The starting design is a nanobody that rests all three of its binding loops (CDRs) against a winged helix-turn-helix transcriptional regulator from Pirellulales. All structures and effects on binding described here come from computation and await experimental testing.

Target sequence: MSEEAAGKETDLGRWEERARLLRTIAQPIRLMILESLCEGPQCVADINALIAIPQPHLSQHIAALREAKLIACHVNGSLRCYYILKPTLVRRLIRLLSAEHAERERDRAAVIREARRRRESRGPKPGSANRTGG

Starting nanobody: QVQLVESGGGLVQAEGSLRLSCLVSGDIFGFGIMGWYRQAPGKQREFVARIFSNGYKNYADSVRGRFTISKDNSKKTLYLQMGSLQPEDTAVYYCRLLVGDEYWGQGTQVTVSS

The predicted pose of the binder on its target:
């Protein structure tokens, strides 16, 4: 009878999974494949007509997306057709990437004041001996 | 918020030409699949043409060779050049944008008289 815990896997482990996903999709060809599949399922010949690269290279990109569980395949005879396995994730990602995102600079002094305020609300660490003579 | 506004529809004689425009407003910068669909009275909306982000184009068989889809990313505008128009091309034409989510315009009427 094992009770260990429910403890969570480490936060680092979950961040590694997130980073792996981002590395998988950080490829122009893979983004184009995902974009095209938002239109609906497509068989590999249709994807290759849209994305004119050598077929072994296209197959590698498709395999990576499939391994990451972003797309899935159904086979009917010689026909291999792909669809998006995580549609909410992919649609939101494509939408986010296609939007303009304005930079918002902030005043240096205001940022520093806010950071100090947040630091003070957590309390100083033991052994920190910064005193004002004053 | 994304808005699509079609224009360029109207009444034209058979064998005539029209150019439809669809202006895309909002925080979009041209990433996505754009297209034109049409709906004649009493019929289902049907695909006319689409253009992918890399410029690849598809056309319905009924318009291939007569219609040309294009876009101008700097003006955020999609076009449909319609030539050799026939009465069966009469419909409301809708602009569509797919950028993960799907967006539609309100449509522009095209009427082709004999």
């Amino acid at each position: 009878m094992s009770e260990e815990a429910a403890g969570k896997e480490t936060d680092l482990g979950r961040w590694e999974e997130r980073a792996r996903l981002l590395r998988t999709i950080a490829q122009p060809i893979r983004l184009m494949i995902l974009e095209s599949l938002c239109e609906g399922p497509q068989c590999v010949a249709d994807i290759n007509a849209l994305i004119a690269i050598p077929q072994p290279h296209l197959s590698q990109h498709i395999a990576a997306l499939r391994e990451a569980k972003l797309i899935a395949c159904h086979v009917n005879g010689s026909l291999r057709c792909y669809y998006i396995l995580k549609p909410t994730l992919v649609r939101r990602l494509i939408r986010l990437l296609s939007a303009e995102h304005a930079e918002r600079e902030r005043d240096r002094a205001a940022v520093i004041r806010e950071a100090r305020r947040r630091r003070e609300s957590r309390g100083p660490k033991p052994g920190s001996a910064n005193r004002t003579g004053g | 918020q994304v808005q699509l506004v079609e224009s360029g529809g109207g009444l034209v004689q058979a064998e005539g030409s029209l150019r439809l425009s669809c202006l895309v407003s909002g925080d979009i910068f041209g990433f996505g699949i754009m297209g034109w669909y049409r709906q004649a009275p009493g019929k289902q909306r049907e695909f006319v043409a689409r253009i992918f982000s890399n410029g690849y184009k598809n056309y319905a068989d009924s318009v291939r060779g007569r219609f040309t889809i294009s876009k101008d990313n700097s003006k955020k505008t999609l076009y449909l050049q319609m030539g050799s128009l026939q009465p069966e091309d009469t419909a409301v034409y809708y602009c569509r944008l797919l950028v993960g989510d799907e967006y539609w315009g309100q449509g522009t009427q095209v009427t082709v008289s004999s």

Residues are numbered sequentially along each chain, without an antibody numbering scheme. CDR1 lies along target S98 and the loop that follows, and CDR2 covers target M32, E35, E39 and L50. CDR3 reaches target C38, E39, R91 and R95. Every mutation is in the nanobody, and each candidate is built from and compared with the working design, the best so far.

## Candidate 1: F31K

Problem: In CDR1, F31 rests against target S98. What happens with F31K?

Solution: The candidate ranks far lower, and the model cannot place it reliably on the target. Lysine may be a poor substitute for a ring that supports the loop.

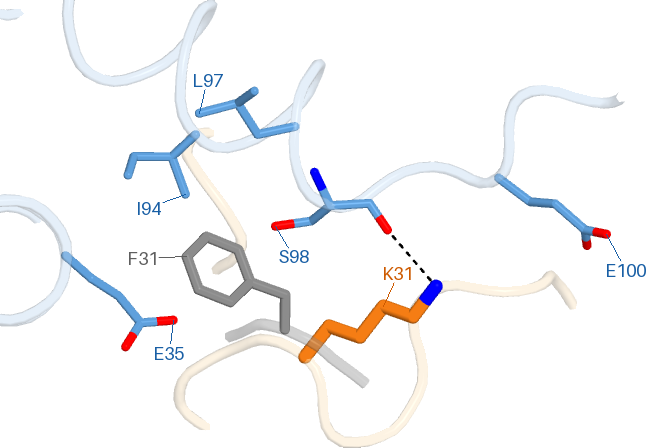
F31K near target E35, L97 and S98, with the old side chain gray, the new one orange and target residues blue. In every panel, a dashed line is a polar contact in that particular model; a bond that most other predictions lack is treated as absent in the text.

## Candidate 2: G30I

Problem: G30 in CDR1 has no steady contact with the target. How does G30I fare?

Solution: It is predicted to strengthen binding and becomes the working design. I30 lies against target S98 and forms a backbone-to-backbone hydrogen bond with it. Binder F31 loses its S98 contact, and binder G32 its backbone bond to target E35. The branched side chain may fill spare room and steady the loop enough to outweigh these losses.

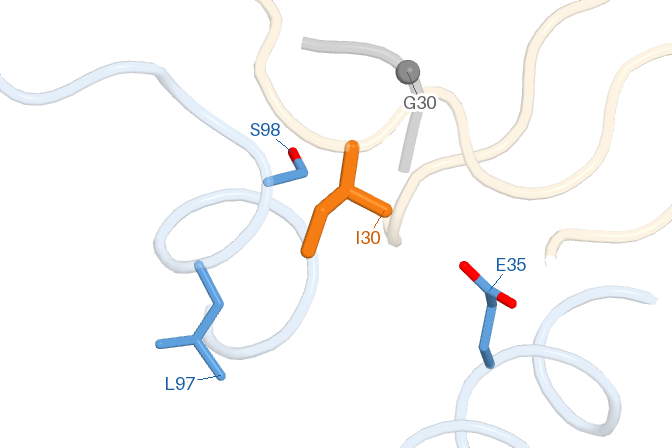
G30I beside target E35, L97 and S98.

## Candidate 3: N54I

Problem: N54 in CDR2 touches target M32 and hydrogen-bonds to the backbone of target L50. What does N54I do?

Solution: It is predicted to be highly damaging, and no dependable complex emerges. Although the neighbors are hydrophobic, isoleucine has no amide to bond with the target backbone, which probably matters more.

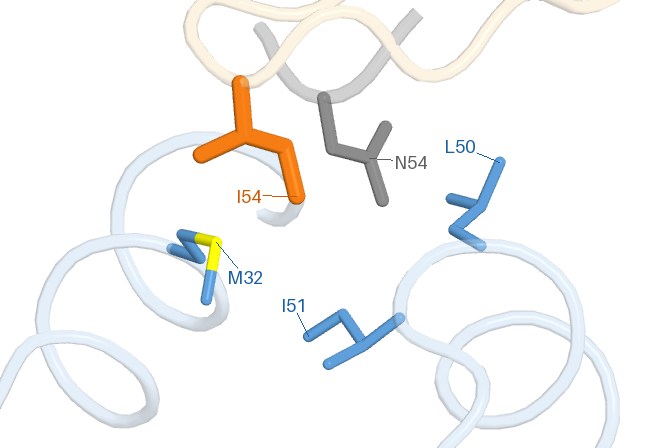
N54I among target M32, L50 and I51.

## Candidate 4: D27R, I30H, I33R, Y56M

Problem: In CDR1, D27 bonds to the backbone of target E100, I30 holds target S98, and I33 touches target E35 and S36. Y56 in CDR2 covers target A49 and L50. How do D27R, I30H, I33R and Y56M fare together?

Solution: The candidate is far inferior by the score, and its position is uncertain. A charge reversal and lost hydrophobic contacts are plausible costs, but no single mutation can be blamed.

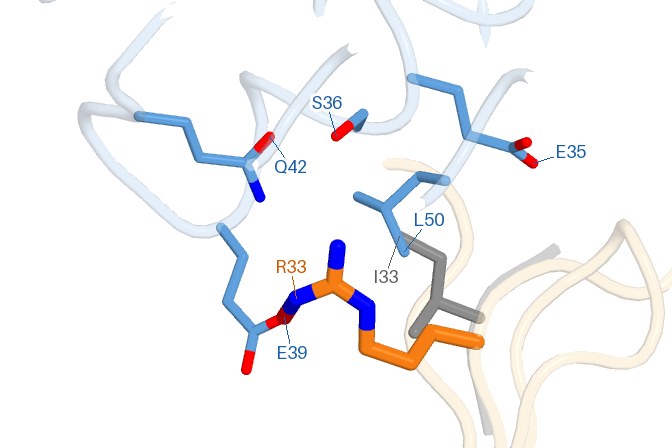
I33R near target E35, S36 and E39.

## Candidate 5: F52R, S53W, D101S, Y103R

Problem: In CDR2, F52 touches target L50 and S53 hydrogen-bonds to target E35. In CDR3, D101 forms a salt bridge with target R91, and Y103 bonds to target R95. What follows from F52R, S53W, D101S and Y103R?

Solution: This combination ranks much worse, with no trustworthy binding mode. Tryptophan may crowd target E35, and removing an acid while adding arginine near the target's arginines could cause repulsion. These effects cannot be separated.

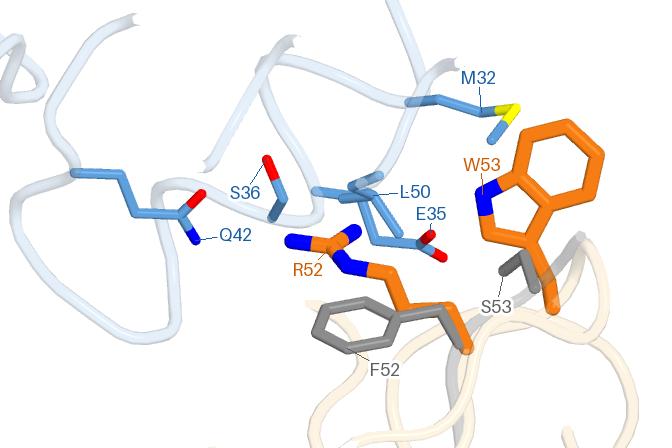
S53W and F52R laid onto the earlier design's pose, near target M32, E35 and L50.

## Candidate 6: G100P

Problem: G100 in CDR3 only grazes target C38, R91, I94 and R95. What is the effect of G100P?

Solution: It is predicted to weaken binding greatly, and the model finds no convincing placement. The loop may need glycine's small size or its freedom to adopt unusual backbone angles.

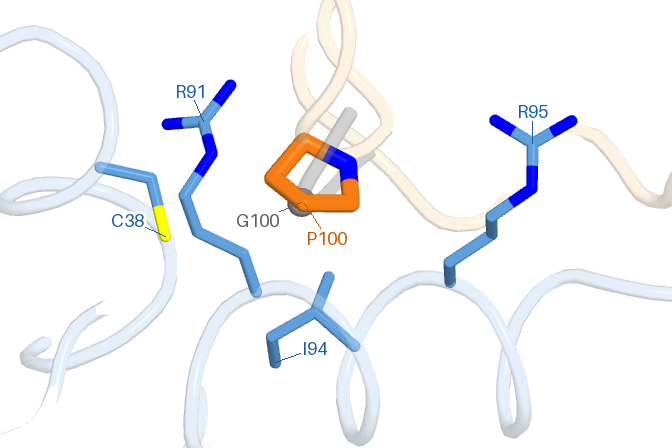
G100P beside target C38, R91, I94 and R95.

## Candidate 7: I28V, F29S, R50K, V99I

Problem: In CDR1, I28 brushes target R95, S98 and E100, while F29 touches target E100 and pairs its backbone with that of target S98. R50 in CDR2 forms a salt bridge with target E39. V99 in CDR3 touches target S98 and pairs its backbone with that of target R95. How does the set I28V, F29S, R50K and V99I compare?

Solution: It is superior by the score, and all four mutations enter the working design. V28 remains peripheral, while S29 keeps its predecessor's contacts and adds a side-chain hydrogen bond to the target S98 backbone. K50 retains the salt bridge and lies against target E39. I99 adds close contact with target R95, and binder D27 gains a backbone bond to that residue. A snugger fit with charges preserved may explain the gain, though no mutation can take sole credit.

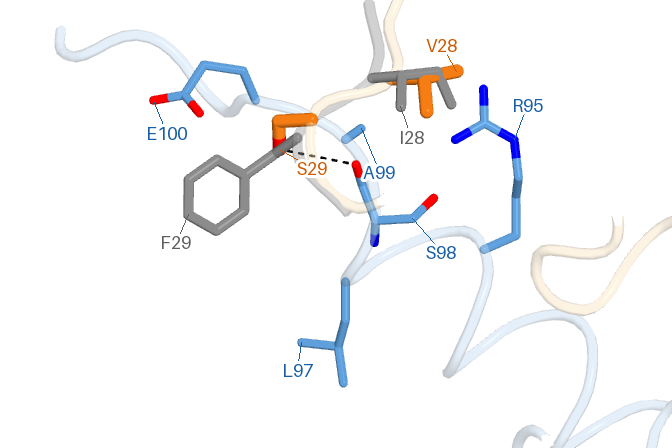
F29S and I28V beside target R95, S98, A99 and E100.

## Candidate 8: L98Q

Problem: Binder L98 in CDR3 sits against target C38 and E39. What does L98Q change?

Solution: The mutation is predicted to be advantageous and is carried forward. Q98 hydrogen-bonds to target E39 and the backbone of target E35, although binder I33 loses its contact with target S36 and binder K50 lies less closely against E39. An amide probably suits this acidic site because it can donate hydrogen bonds, which leucine's side chain cannot.

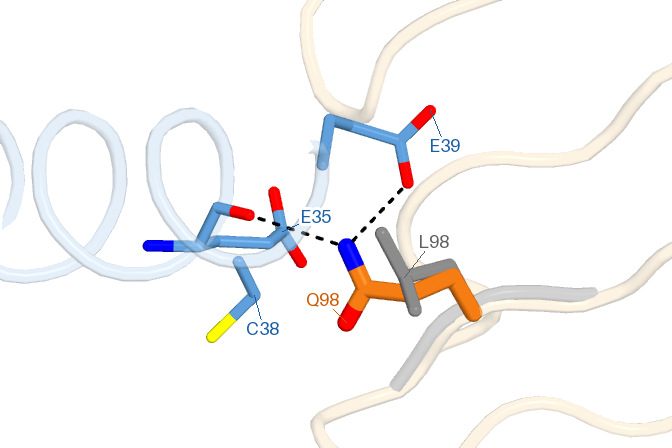
L98Q near target E35, C38 and E39.

## Candidate 9: V28P

Problem: V28 in CDR1 now just skims target S98. How does V28P rank?

Solution: It ranks far lower, without a reliable docked structure. So faint a contact does not explain the drop. Proline may distort the backbone that positions binder S29 and I30.

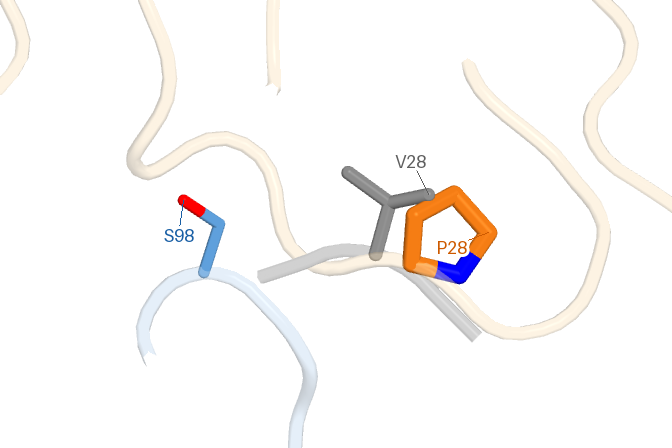
V28P next to target S98.

## Candidate 10: G32A

Problem: G32 in CDR1 makes only light contact with target E35. What does G32A's added methyl group do?

Solution: The predicted effect is severely damaging. A32 still only brushes target E35, but binder I30 loses its hold on target S98, and binder D27 its backbone bond to target R95. New links from binder K76 to target E100 and from binder G100 to target R91 do not compensate. Even a small side chain here appears to shift CDR1.

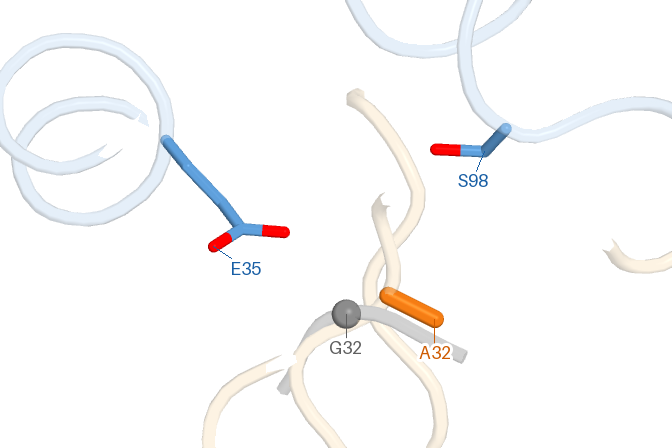
G32A with target E35 and S98.

## Candidate 11: R96K

Problem: R96 in CDR3 forms a salt bridge with target E39. How does R96K compare?

Solution: It ranks worse. K96 keeps the salt bridge, but binder Q98 loses its hydrogen bonds to target E35 and E39 and merely rests against E39. Arginine's broad, flat end may help organize this polar network.

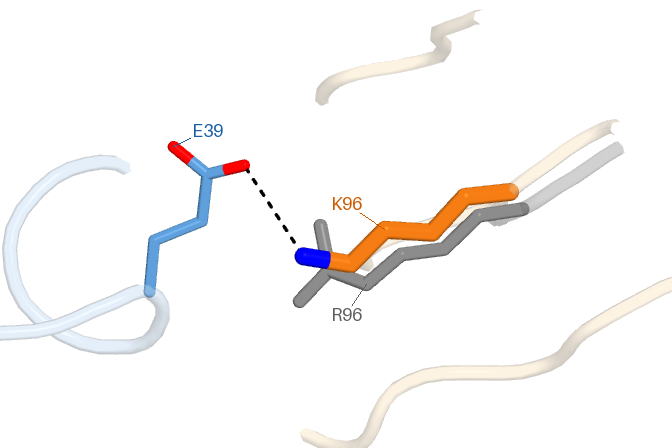
R96K beside target E39.

## Candidate 12: G100L

Problem: Binder G100 still lightly touches target C38, R91, I94 and R95. What happens with G100L?

Solution: The candidate is much inferior by the score and cannot be positioned with confidence. Leucine and proline both fare badly here, suggesting tight space or a backbone shape that favors glycine.

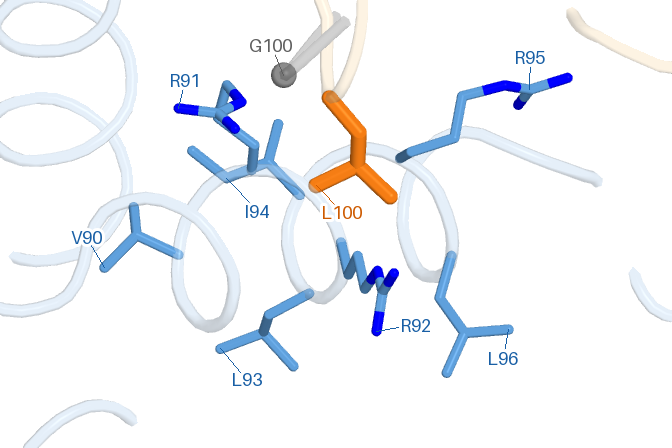
G100L laid onto the earlier design's pose, near target R91, I94 and R95.

## Candidate 13: D27I

Problem: D27 in CDR1 now touches target A99 and bonds through its backbone to target R95. What comes of D27I?

Solution: Binding is predicted to weaken sharply. I27 loses those contacts and only grazes target E100. Binder G100 gains a backbone bond to target R91, and binder D101 a salt bridge with target R95, without rescuing the candidate. An acid near R95 may help position CDR1.

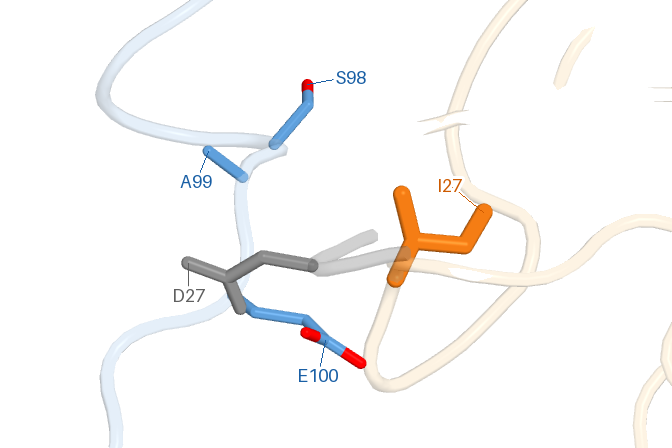
D27I near target S98, A99 and E100.

## Candidate 14: G32L, Y56N, G100A, Y103Q

Problem: Binder G32 brushes target E35, and binder G100 skims target C38, R91, I94 and R95. Binder Y56 covers target A49 and L50, while binder Y103 leans on and bonds to target R95. How do G32L, Y56N, G100A and Y103Q fare?

Solution: They rank far worse, leaving the arrangement of the complex unclear. Both glycines have already proved sensitive in the models, so the result says little about either tyrosine.

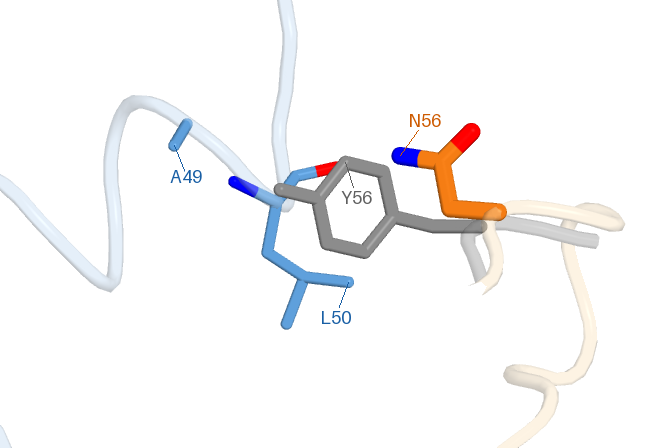
Y56N laid onto the earlier design's pose, beside target A49 and L50.

## Candidate 15: S29I

Problem: S29 in CDR1 touches target E100 and bonds to the target S98 backbone through both its backbone and its hydroxyl. What does S29I do?

Solution: It is predicted to be tolerated, ranking about the same, and the working design keeps serine. I29 loses the hydroxyl bond but retains the backbone pairing and touches target A99 and E100. Binder D27 trades its earlier contacts for a salt bridge with target R95 and a backbone bond with target E100. Phenylalanine, serine and isoleucine all preserve the S98 pairing, suggesting that the backbone matters most here.

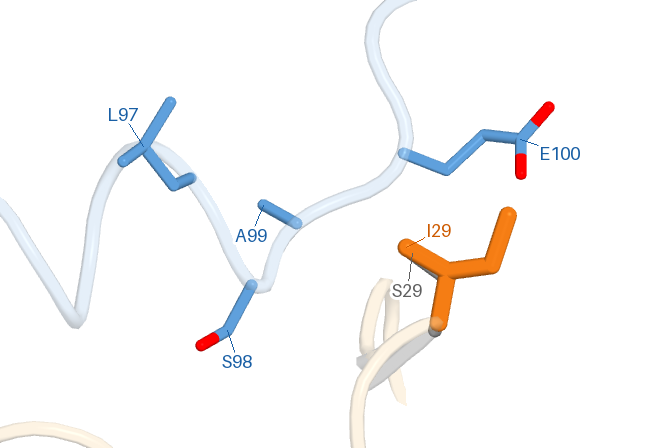
S29I beside target S98, A99 and E100.

## What the target wants

The best design is candidate 8, which carries I28V, F29S, G30I, R50K, L98Q and V99I. It ranks far higher than the start, and its interface is predicted with confidence.

Final nanobody: QVQLVESGGGLVQAEGSLRLSCLVSGDVSIFGIMGWYRQAPGKQREFVAKIFSNGYKNYADSVRGRFTISKDNSKKTLYLQMGSLQPEDTAVYYCRLQIGDEYWGQGTQVTVSS

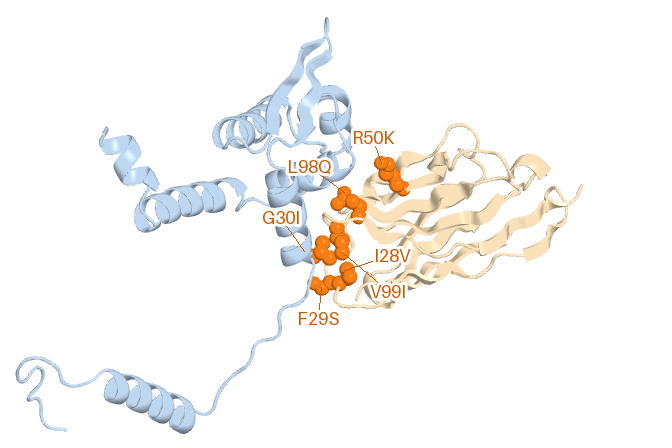
The whole final complex, with the target pale blue, the binder pale orange and side chains that differ from the start as orange spheres.

The predictions favor backbone pairing from binder positions 29 and 30 to target S98, and from binder 99 to target R95. Isoleucine suits 30 and fits at 99, while 29 accepts varied side chains. Around target E35 and E39, they favor positive charges and hydrogen-bond donors: binder K50, S53, Q98 and R96, where arginine outranks lysine. Binder N54 supplies an amide for the target L50 backbone. Binder I33 against target E35 and E39, F52 and Y56 over target L50, and Y103 against target R95 complete the interface, though these were changed only in combinations.

The predictions argue against replacing the glycines at binder 32 and 100, and against proline at 28, lysine at 31, or isoleucine at 27 or 54. Residues that hardly touch this target may still hold the loops in the shape it prefers.